# Fitting a minibinder to a GIY-YIG domain-containing protein

The surface covered by the starting binder lay mainly along the N-terminal helix of the target, a GIY-YIG domain-containing protein from Pseudomonadota. This helix presented a hydrophobic stripe bordered by lysines and arginines. The binder was a helical miniprotein of 85 residues.

Target sequence: MSASKRQAIRDFKERKVSAGIYVLRCEAAGAAWIGVSRNIDAQENSVRFALRMGSHPNRDLQAALRAHGADALSYEVLERIEDPDLSPMGLTDELKRREAHWLAALGARKLA

Starting binder sequence: SNLTVDEAVEIVRKYAEEEGDDDAEALVNSSSESIIRALLRHAELGDEELAKERAESLANKYPEYNPGTYLFISFALADYIEENQ

Predicted starting complex, target first:
């Protein structure tokens, strides 16, 4: 295994993992979707991969991708959850609360 | 490549022992066949950026393991395939 591959593995293992809230927008479709992530730094690559493979469970988002192409979708992190002391249940509740805030603030749809 | 799931698991266990990656060994011993086949398919393409994208996607879907563990497995399988073509 090459030194560059070992370094990439170390970099992935050493990444700090934060939860967060993100938005996908498609202006051409007049739509925005709010998503929740337990690993916000990896979330854009993850969601774009699922969409590319046709495996994302949100049918409206898959339809927007098919109609307008990947370049018509923008991604933005709206908020990071920075409290490392939240319990698993506390994190779940905080993510629900922050999701509800952003849904209302942007008039957006739920992604999940 | 014509690797079976059982062969892929054994290859990963060997690389994990050599590199000291206990989590990679645990993952392949407990993972479904479909996860192993997905990792194998992507290793066969030999694309390092695709392997990173897949590792992140799998870790988000199955958060018991760090994305670096999925990446290790993809790279180990890709190295084996390259050496044995």
């Amino acid at each position: 295994m090459s030194a560059s591959k070992r370094q990439a593995i170390r970099d992935f293992k050493e990444r700090k993992v934060s939860a967060g809230i993100y938005v996908l927008r498609c202006e051409a479709a007049g739509a925005a979707w709010i998503g929740v992530s337990r690993n916000i730094d990896a979330q854009e690559n993850s969601v774009r991969f699922a969409l590319r493979m046709g495996s994302h469970p949100n049918r409206d988002l898959q339809a927007a991708l098919r109609a307008h192409g990947a370049d018509a979708l923008s991604y933005e992190v709206l908020e990071r959850i920075e409290d490392p002391d939240l319990s698993p249940m506390g994190l779940t509740d905080e993510l629900k609360r922050r999701e509800a805030h952003w849904l209302a603030a942007l008039g957006a749809r739920k992604l999940a | 490549s014509n690797l079976t799931v059982d062969e892929a698991v054994e290859i990963v266990r060997k690389y994990a022992e050599e590199e000291g990656d206990d989590d990679a060994e645990a993952l392949v011993n407990s993972s479904s066949e479909s996860i192993i086949r997905a990792l194998l398919r992507h290793a066969e393409l030999g694309d390092e950026e695709l392997a990173k994208e897949r590792a992140e996607s799998l870790a988000n879907k199955y958060p018991e393991y760090n994305p670096g563990t999925y990446l290790f497995i993809s790279f180990a399988l890709a190295d084996y395939i390259e050496e044995n073509q």

All structures and binding outcomes described here came from computation, and none was measured experimentally.

At the start, binder helix 5 laid Pro67, Leu71, Phe72 and Phe75 along a stripe formed by target Met1, Lys5, Ala8, Ile9 and Phe12. Around it, binder Glu19, Asp21, Glu56 and Asp79 made salt bridges to target Arg6, Lys13, Arg15 and Lys5, respectively. A script chose the substitutions, and each mutant was built from and compared with the template, meaning the best design up to that point.

## 1. D21W+L71W+F72V

D21W+L71W+F72V was strongly disfavored by the calculation. In the template, binder Asp21 paired with target Lys13, Leu71 nestled among target Ala8, Ile9 and Phe12, and Phe72 covered target Met1 and Ile9. The mutant could not be placed reliably, so its contacts were unknown. Losing a charge pair, crowding one hydrophobic site and underfilling the next could each have contributed.

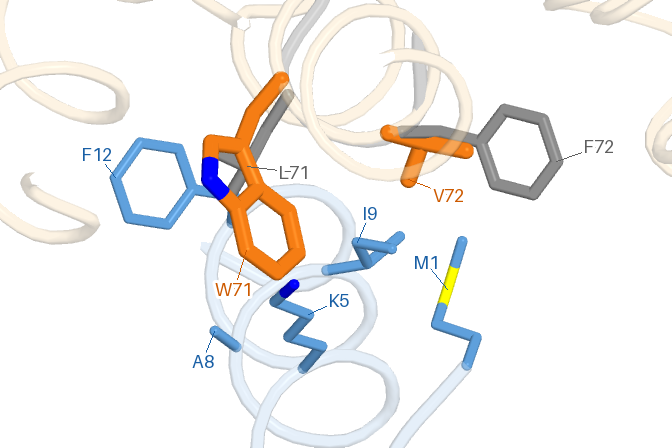
L71W and F72V laid onto the template's pose near target Met1, Ala8, Ile9 and Phe12, with old side chains gray, new ones orange and target residues blue. Only one of the repeated predictions is pictured each time, with dashes for its possible hydrogen bonds; the discussion ignores those that don't recur across predictions.

## 2. E56L+P67K+D79H

Predicted affinity fell with E56L+P67K+D79H. Binder Glu56 and Pro67 had rested against target Phe12, while Glu56 and Asp79 had formed salt bridges with target Arg15 and Lys5. No trustworthy binding mode emerged for the mutant. Removing two acids and adding a lysine probably suited this basic surface poorly.

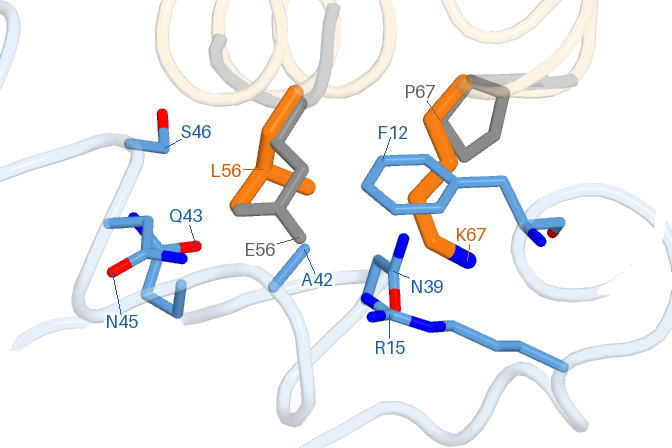
P67K and E56L laid onto the template's pose, with target residues including Phe12, Arg15 and Asn39.

## 3. N60Q+N66E

N60Q+N66E left predicted affinity about level, and the template was retained. Binder Asn60 had only grazed target Ser37, Gln43 and Ser46, whereas Asn66 had leaned on target Lys13 and hydrogen-bonded to its backbone. Neither replacement found a lasting partner. Binder Asp79 traded its polar links to target Met1 and Lys5 for a hydrogen bond to the backbone of target Ser2, and joined binder Tyr15 in packing against Met1. These gains may have offset the losses.

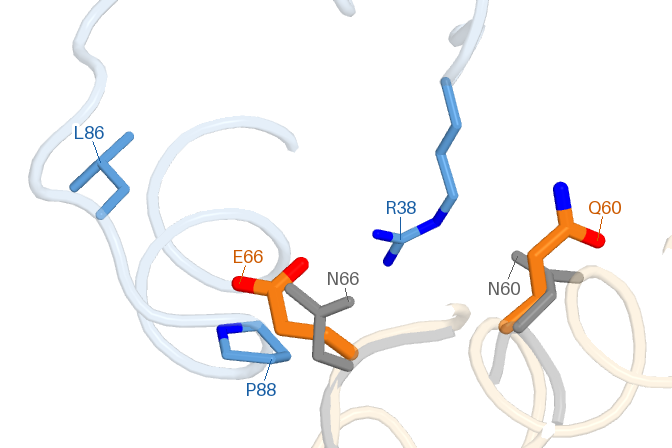
N60Q and N66E, with the old binder laid onto the new pose beside target Arg38, Leu86 and Pro88.

## 4. E53Q+R54I

By the score, E53Q+R54I was roughly equivalent to the template, and it was not adopted. Both positions lay in binder helix 4, and neither engaged the target consistently before or after. Removing an acid and a base together also preserved the net charge, which may have helped keep the effect small.

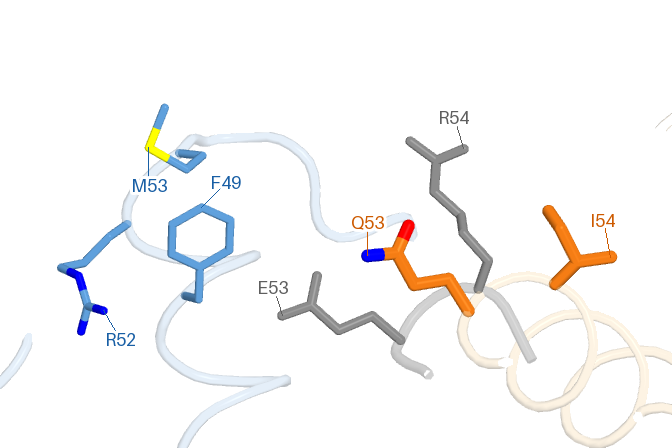
R54I and E53Q shown with target Phe49, Arg52 and Met53.

## 5. N66G+L71N

With N66G+L71N, predicted affinity fell steeply. The substitutions removed the binder loop side chain that met target Lys13 and the leucine seated on target Ala8, Ile9 and Phe12, and the resulting pose was uncertain. Because mutant 3 had tolerated losing Asn66, the likelier cause was a polar amide facing the hydrophobic stripe, although glycine might also have loosened the loop.

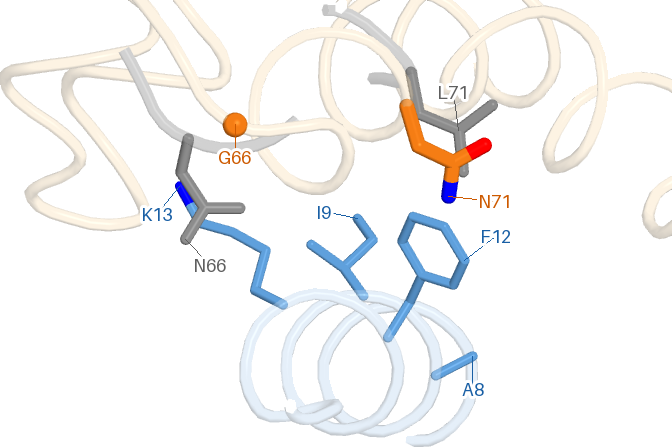
L71N and N66G with target Ala8, Ile9, Phe12 and Lys13.

## 6. E48R+R54L+L71I

The E48R+R54L+L71I mutant was inferior by the score, and its position on the target was unresolved. Binder Glu48 had lain against target Lys5, where an arginine could bring repulsion. Isoleucine kept binder position 71 hydrophobic, but its branching near the backbone may have fitted the helix or the stripe less well. Binder Arg54, which had no stable target partner, was the weakest suspect.

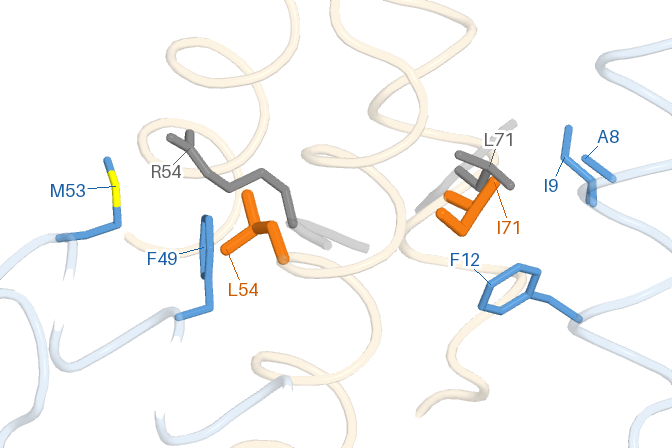
L71I and R54L with target Ala8, Ile9, Phe12, Phe49 and Met53.

## 7. S31A+K61L

Predicted affinity rose with S31A+K61L, and this mutant became the template. Binder Lys61, in helix 4, had made no persistent contact, but Leu61 settled onto target Ala50 and Pro57, a nonpolar patch beyond the N-terminal helix. Next door, binder Asn60 gained hydrogen bonds to target Ser46 and, through its own backbone, target Gln43. Binder position 31 stayed out of the interface, so the leucine was the more plausible contributor, though it was never tested alone.

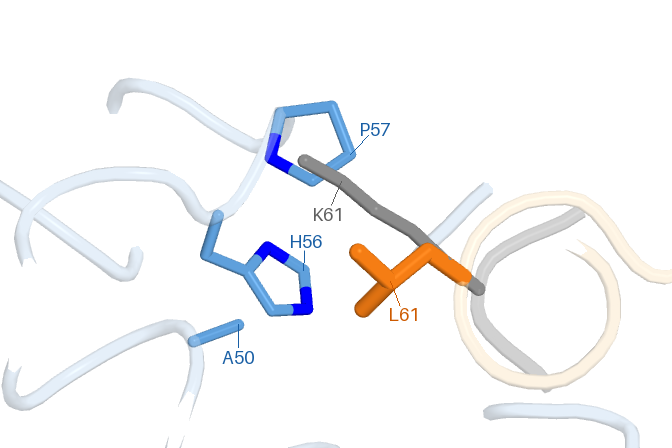
K61L, with the old binder laid onto the new pose beside target Ala50, His56 and Pro57.

## 8. Y15F+F75N

The calculation heavily disfavored Y15F+F75N. Binder Phe75 had spread across target Met1, Lys5 and Ile9, while Tyr15 had merely brushed Met1. The mutant gave no dependable pose. A short, polar asparagine could hardly replace a ring covering that much nonpolar surface, which made F75N the probable cause.

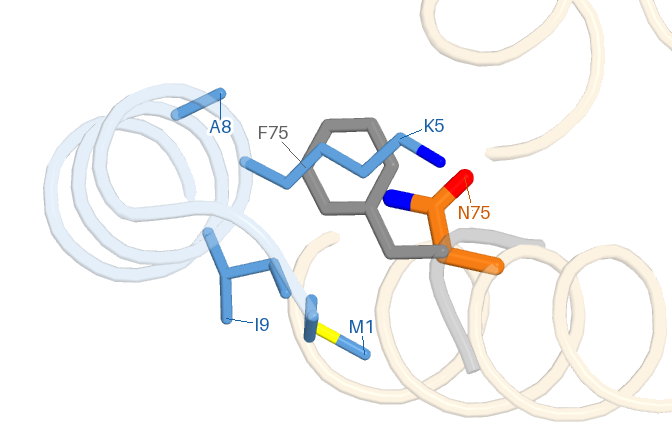
F75N with target Met1, Lys5, Ala8 and Ile9.

## 9. P67A+F72Y

P67A+F72Y was superior by the score, and both substitutions were carried forward. Binder Ala67 still touched target Phe12, and Tyr72 covered target Met1 and Ile9 as the phenylalanine had. The unchanged contacts did not explain the gain. Alanine may have let the start of helix 5 adjust, or the tyrosine hydroxyl may have suited a partly exposed edge.

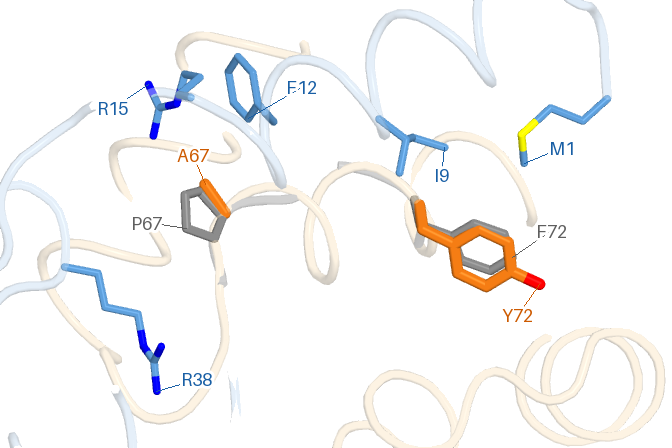
F72Y and P67A with target residues including Met1, Ile9 and Phe12.

## 10. E17K+S57F+E64D

The calculation favored E17K+S57F+E64D, making it the new template. Where binder Ser57 had lacked a regular partner, Phe57 reached target Ser46, Phe49 and Ala50, extending the patch covered by binder Leu61. Binder Asn60 added a hydrogen bond to the backbone of target Ala42.

Binder position 17 remained out of contact, and Asp64 only skimmed target Arg38, to which the Glu64 backbone had hydrogen-bonded. Burial of the new ring was therefore the most likely source of the gain, although no mutant isolated it.

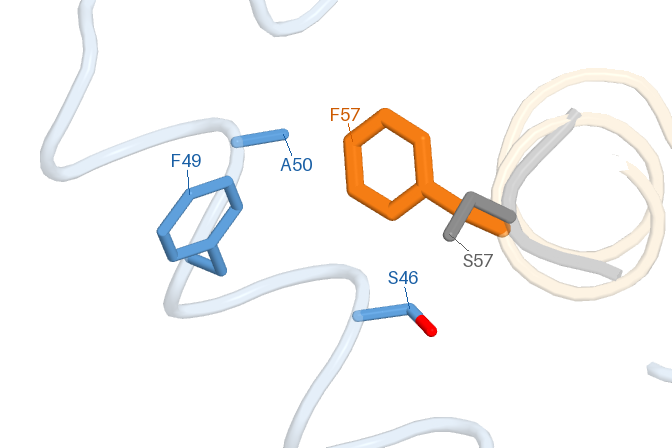
S57F with target Ser46, Phe49 and Ala50.

## 11. L45S+T69V

L45S+T69V brought a large fall in predicted affinity. Binder position 45 lay off the interface in helix 3, and position 69 was only marginally in touch with target Lys13 in either form. Yet contacts along helix 4 changed: binder Leu50 and Glu53 met target Phe49, Phe57 left target Ser46, and Asn60 lost its bond to target Ala42 while gaining one to target Gln43. Serine may have weakened the binder's internal packing, or the threonine hydroxyl may have had a structural role.

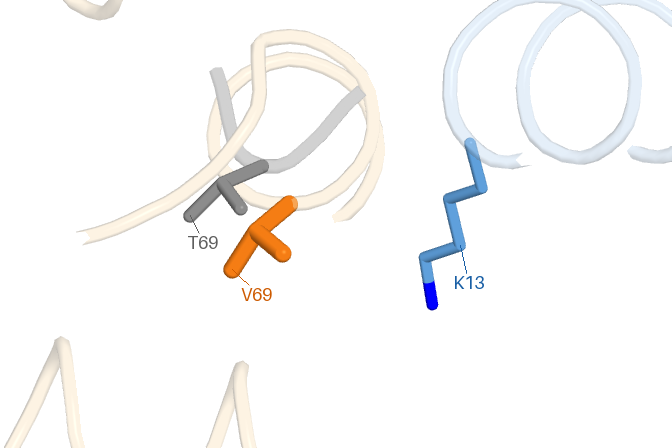
T69V beside target Lys13.

## 12. E48D+K52E+E56R

E48D+K52E+E56R was far inferior by the score. In the template's helix 4, Glu48 hydrogen-bonded to target Ser4, Lys52 lay over target Phe12, and Glu56 engaged target Arg15 and Asn39. The mutant had no convincing docked arrangement. An arginine facing Arg15 would be expected to turn attraction into repulsion, and the shorter side chains at binder positions 48 and 52 may have fallen short of their partners.

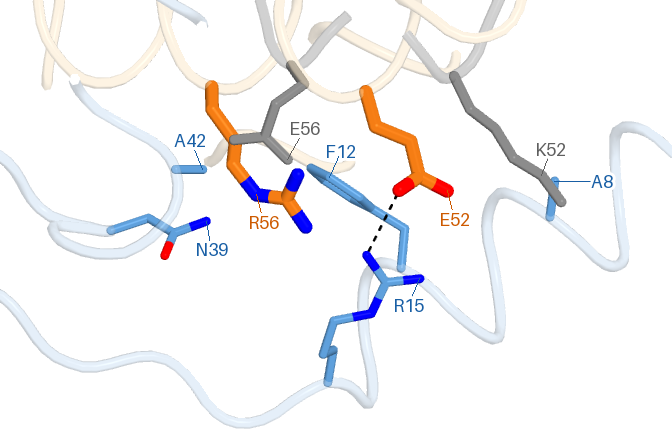
E56R and K52E with target residues including Phe12, Arg15 and Asn39.

## 13. L61Y+N66D+F75Q

Predicted affinity fell sharply for L61Y+N66D+F75Q. Binder Tyr61 kept target Pro57, gave up Ala50, and reached target His56, Ala112 and the backbone of Asn58. Binder Phe57 moved off target Ser46 and Phe49 toward His56 and Pro57. Meanwhile, binder Asp66 lost target Lys13, and Gln75 retained target Lys5 and Ile9 but not Met1. The larger residue at 61 may have displaced helix 4, and, as in mutant 8, an amide at 75 was probably a poor substitute for the ring.

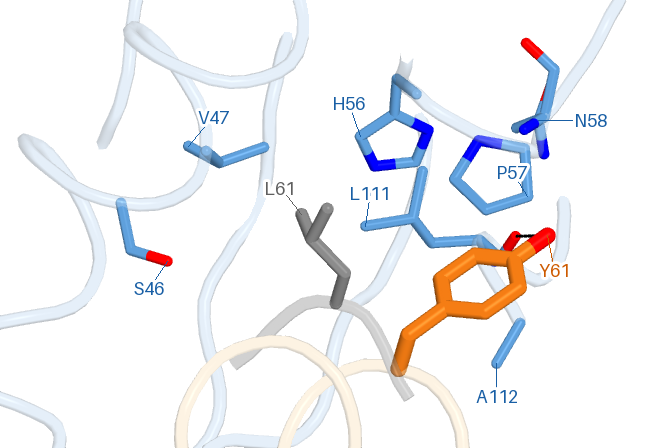
L61Y with target residues including His56, Pro57, Asn58 and Ala112.

## 14. Y65F+A78S

Y65F+A78S was disfavored by a wide margin in the calculation. Binder Tyr65 had a glancing contact with target Arg38 that Phe65 did not sustain, and position 78 stayed at the fringe of target Lys5. Farther away, hydrogen bonds disappeared between binder Glu48 and target Ser4, and between binder Asn60 and target Ala42 and Gln43. The local contacts did not account for so large a loss, suggesting an indirect effect on how the binder sat.

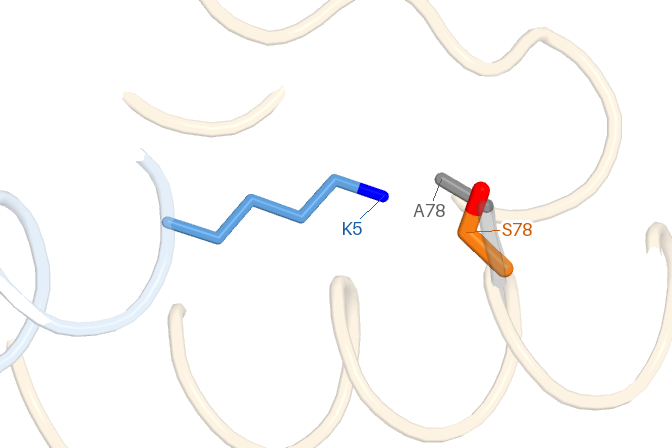
A78S beside target Lys5.

## 15. T69V+Y72F

By the score, T69V+Y72F was greatly inferior to the template. Binder Phe72 still covered target Met1 and Ile9, and Val69, like threonine, scarcely reached target Lys13. As in mutant 11, binder Glu48, Phe57 and Asn60 lost their respective links to target Ser4, Ser46 and Ala42. That pattern cast suspicion on the shared T69V, although removing the Tyr72 hydroxyl may also have mattered.

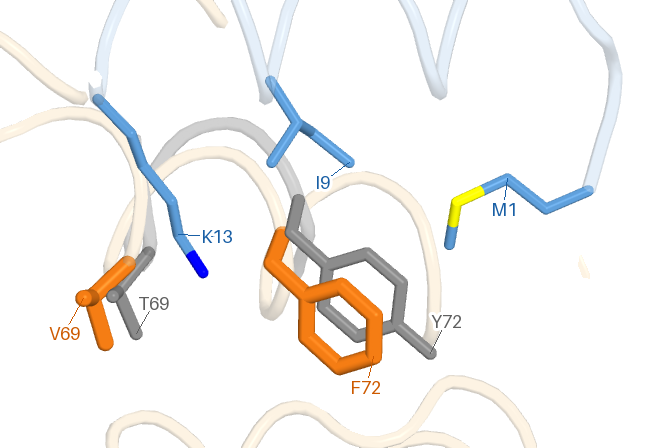
Y72F and T69V with target Met1, Ile9 and Lys13.

## 16. S74A+A78S

For S74A+A78S, predicted affinity fell a long way. In binder helix 5, position 74 remained without a firm target contact, and position 78 still only grazed target Lys5. Elsewhere, binder Leu61 gained target Ala112 and Pro63 met target Val36 and Arg38, but binder Phe57 lost target Ser46 and Phe49, and Glu48 lost target Ser4. A78S, shared with mutant 14, may have disturbed helix packing, but it was never examined by itself.

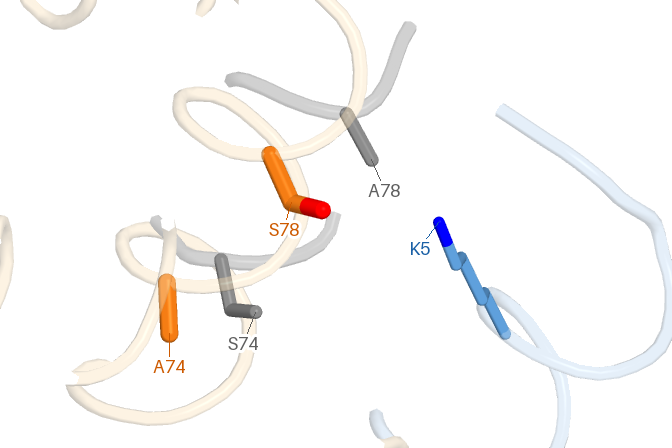
A78S and S74A with target Lys5.

## 17. Y62V+T69D

The calculation strongly disfavored Y62V+T69D. Binder Asp69 formed a new salt bridge with target Lys13, while Val62 kept little of the tyrosine's contact with target Pro57. Binder Pro63 picked up target Val36, but Glu48, Asn60 and Asp79 lost hydrogen bonds to target Ser4, Ala42 and Met1, respectively. The added charge pair apparently could not make up for losing the ring, the threonine, or both.

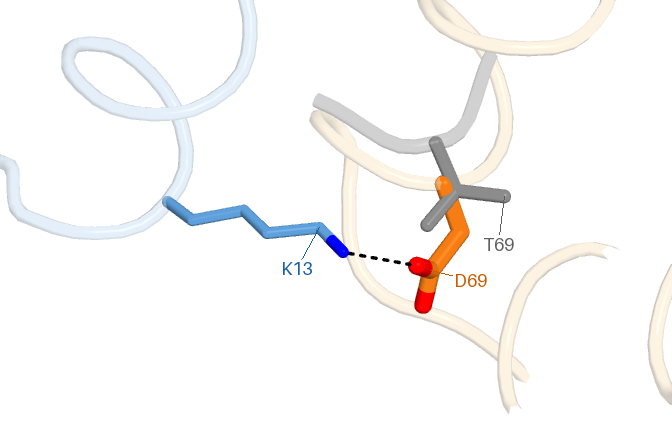
T69D beside target Lys13.

## The resulting design

Mutant 10 was the best overall, carrying E17K+S31A+S57F+K61L+E64D+P67A+F72Y relative to the start. Its predicted affinity was far above that of the starting binder, and its interface was modelled with confidence.

Final binder sequence: SNLTVDEAVEIVRKYAKEEGDDDAEALVNSASESIIRALLRHAELGDEELAKERAEFLANLYPDYNAGTYLYISFALADYIEENQ

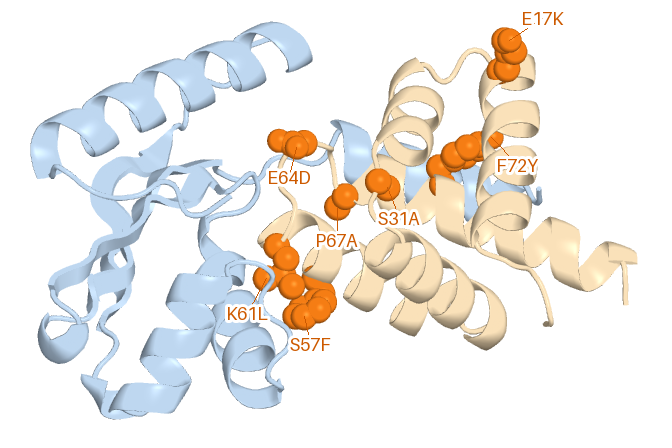
The whole final complex, with the target pale blue, the binder pale orange and the side chains that differ from the start as orange spheres.

## What this target wants from a binder

The predictions favored hydrophobic cover over two target patches. On the N-terminal stripe, binder Ala67 met target Phe12, Leu71 sat among target Ala8, Ile9 and Phe12, and aromatic rings at 72 and 75 covered target Met1 and Ile9. On the second patch, binder Phe57, Leu61 and Tyr62 spanned target Phe49, Ala50 and Pro57. Two of the three gains came with new nonpolar side chains there.

Around these patches, the predictions favored polar partners. Acids at binder positions 19, 21, 56 and 79 faced target Arg6, Lys13, Arg15 and Lys5. Binder Glu48 hydrogen-bonded to target Ser4, and binder Asn60 to target Ala42, Gln43 and Ser46.

Since substitutions always came in groups, the things to avoid remained inferences. The calculation disfavored mutants that replaced binder Leu71, put an amide at 75, or removed the acids facing the basic rim. It also disfavored those that altered binder Thr69 or Ala78, even though these hardly touched the target. New contacts were favored when they extended the interface and left the existing packing and hydrogen bonds largely in place.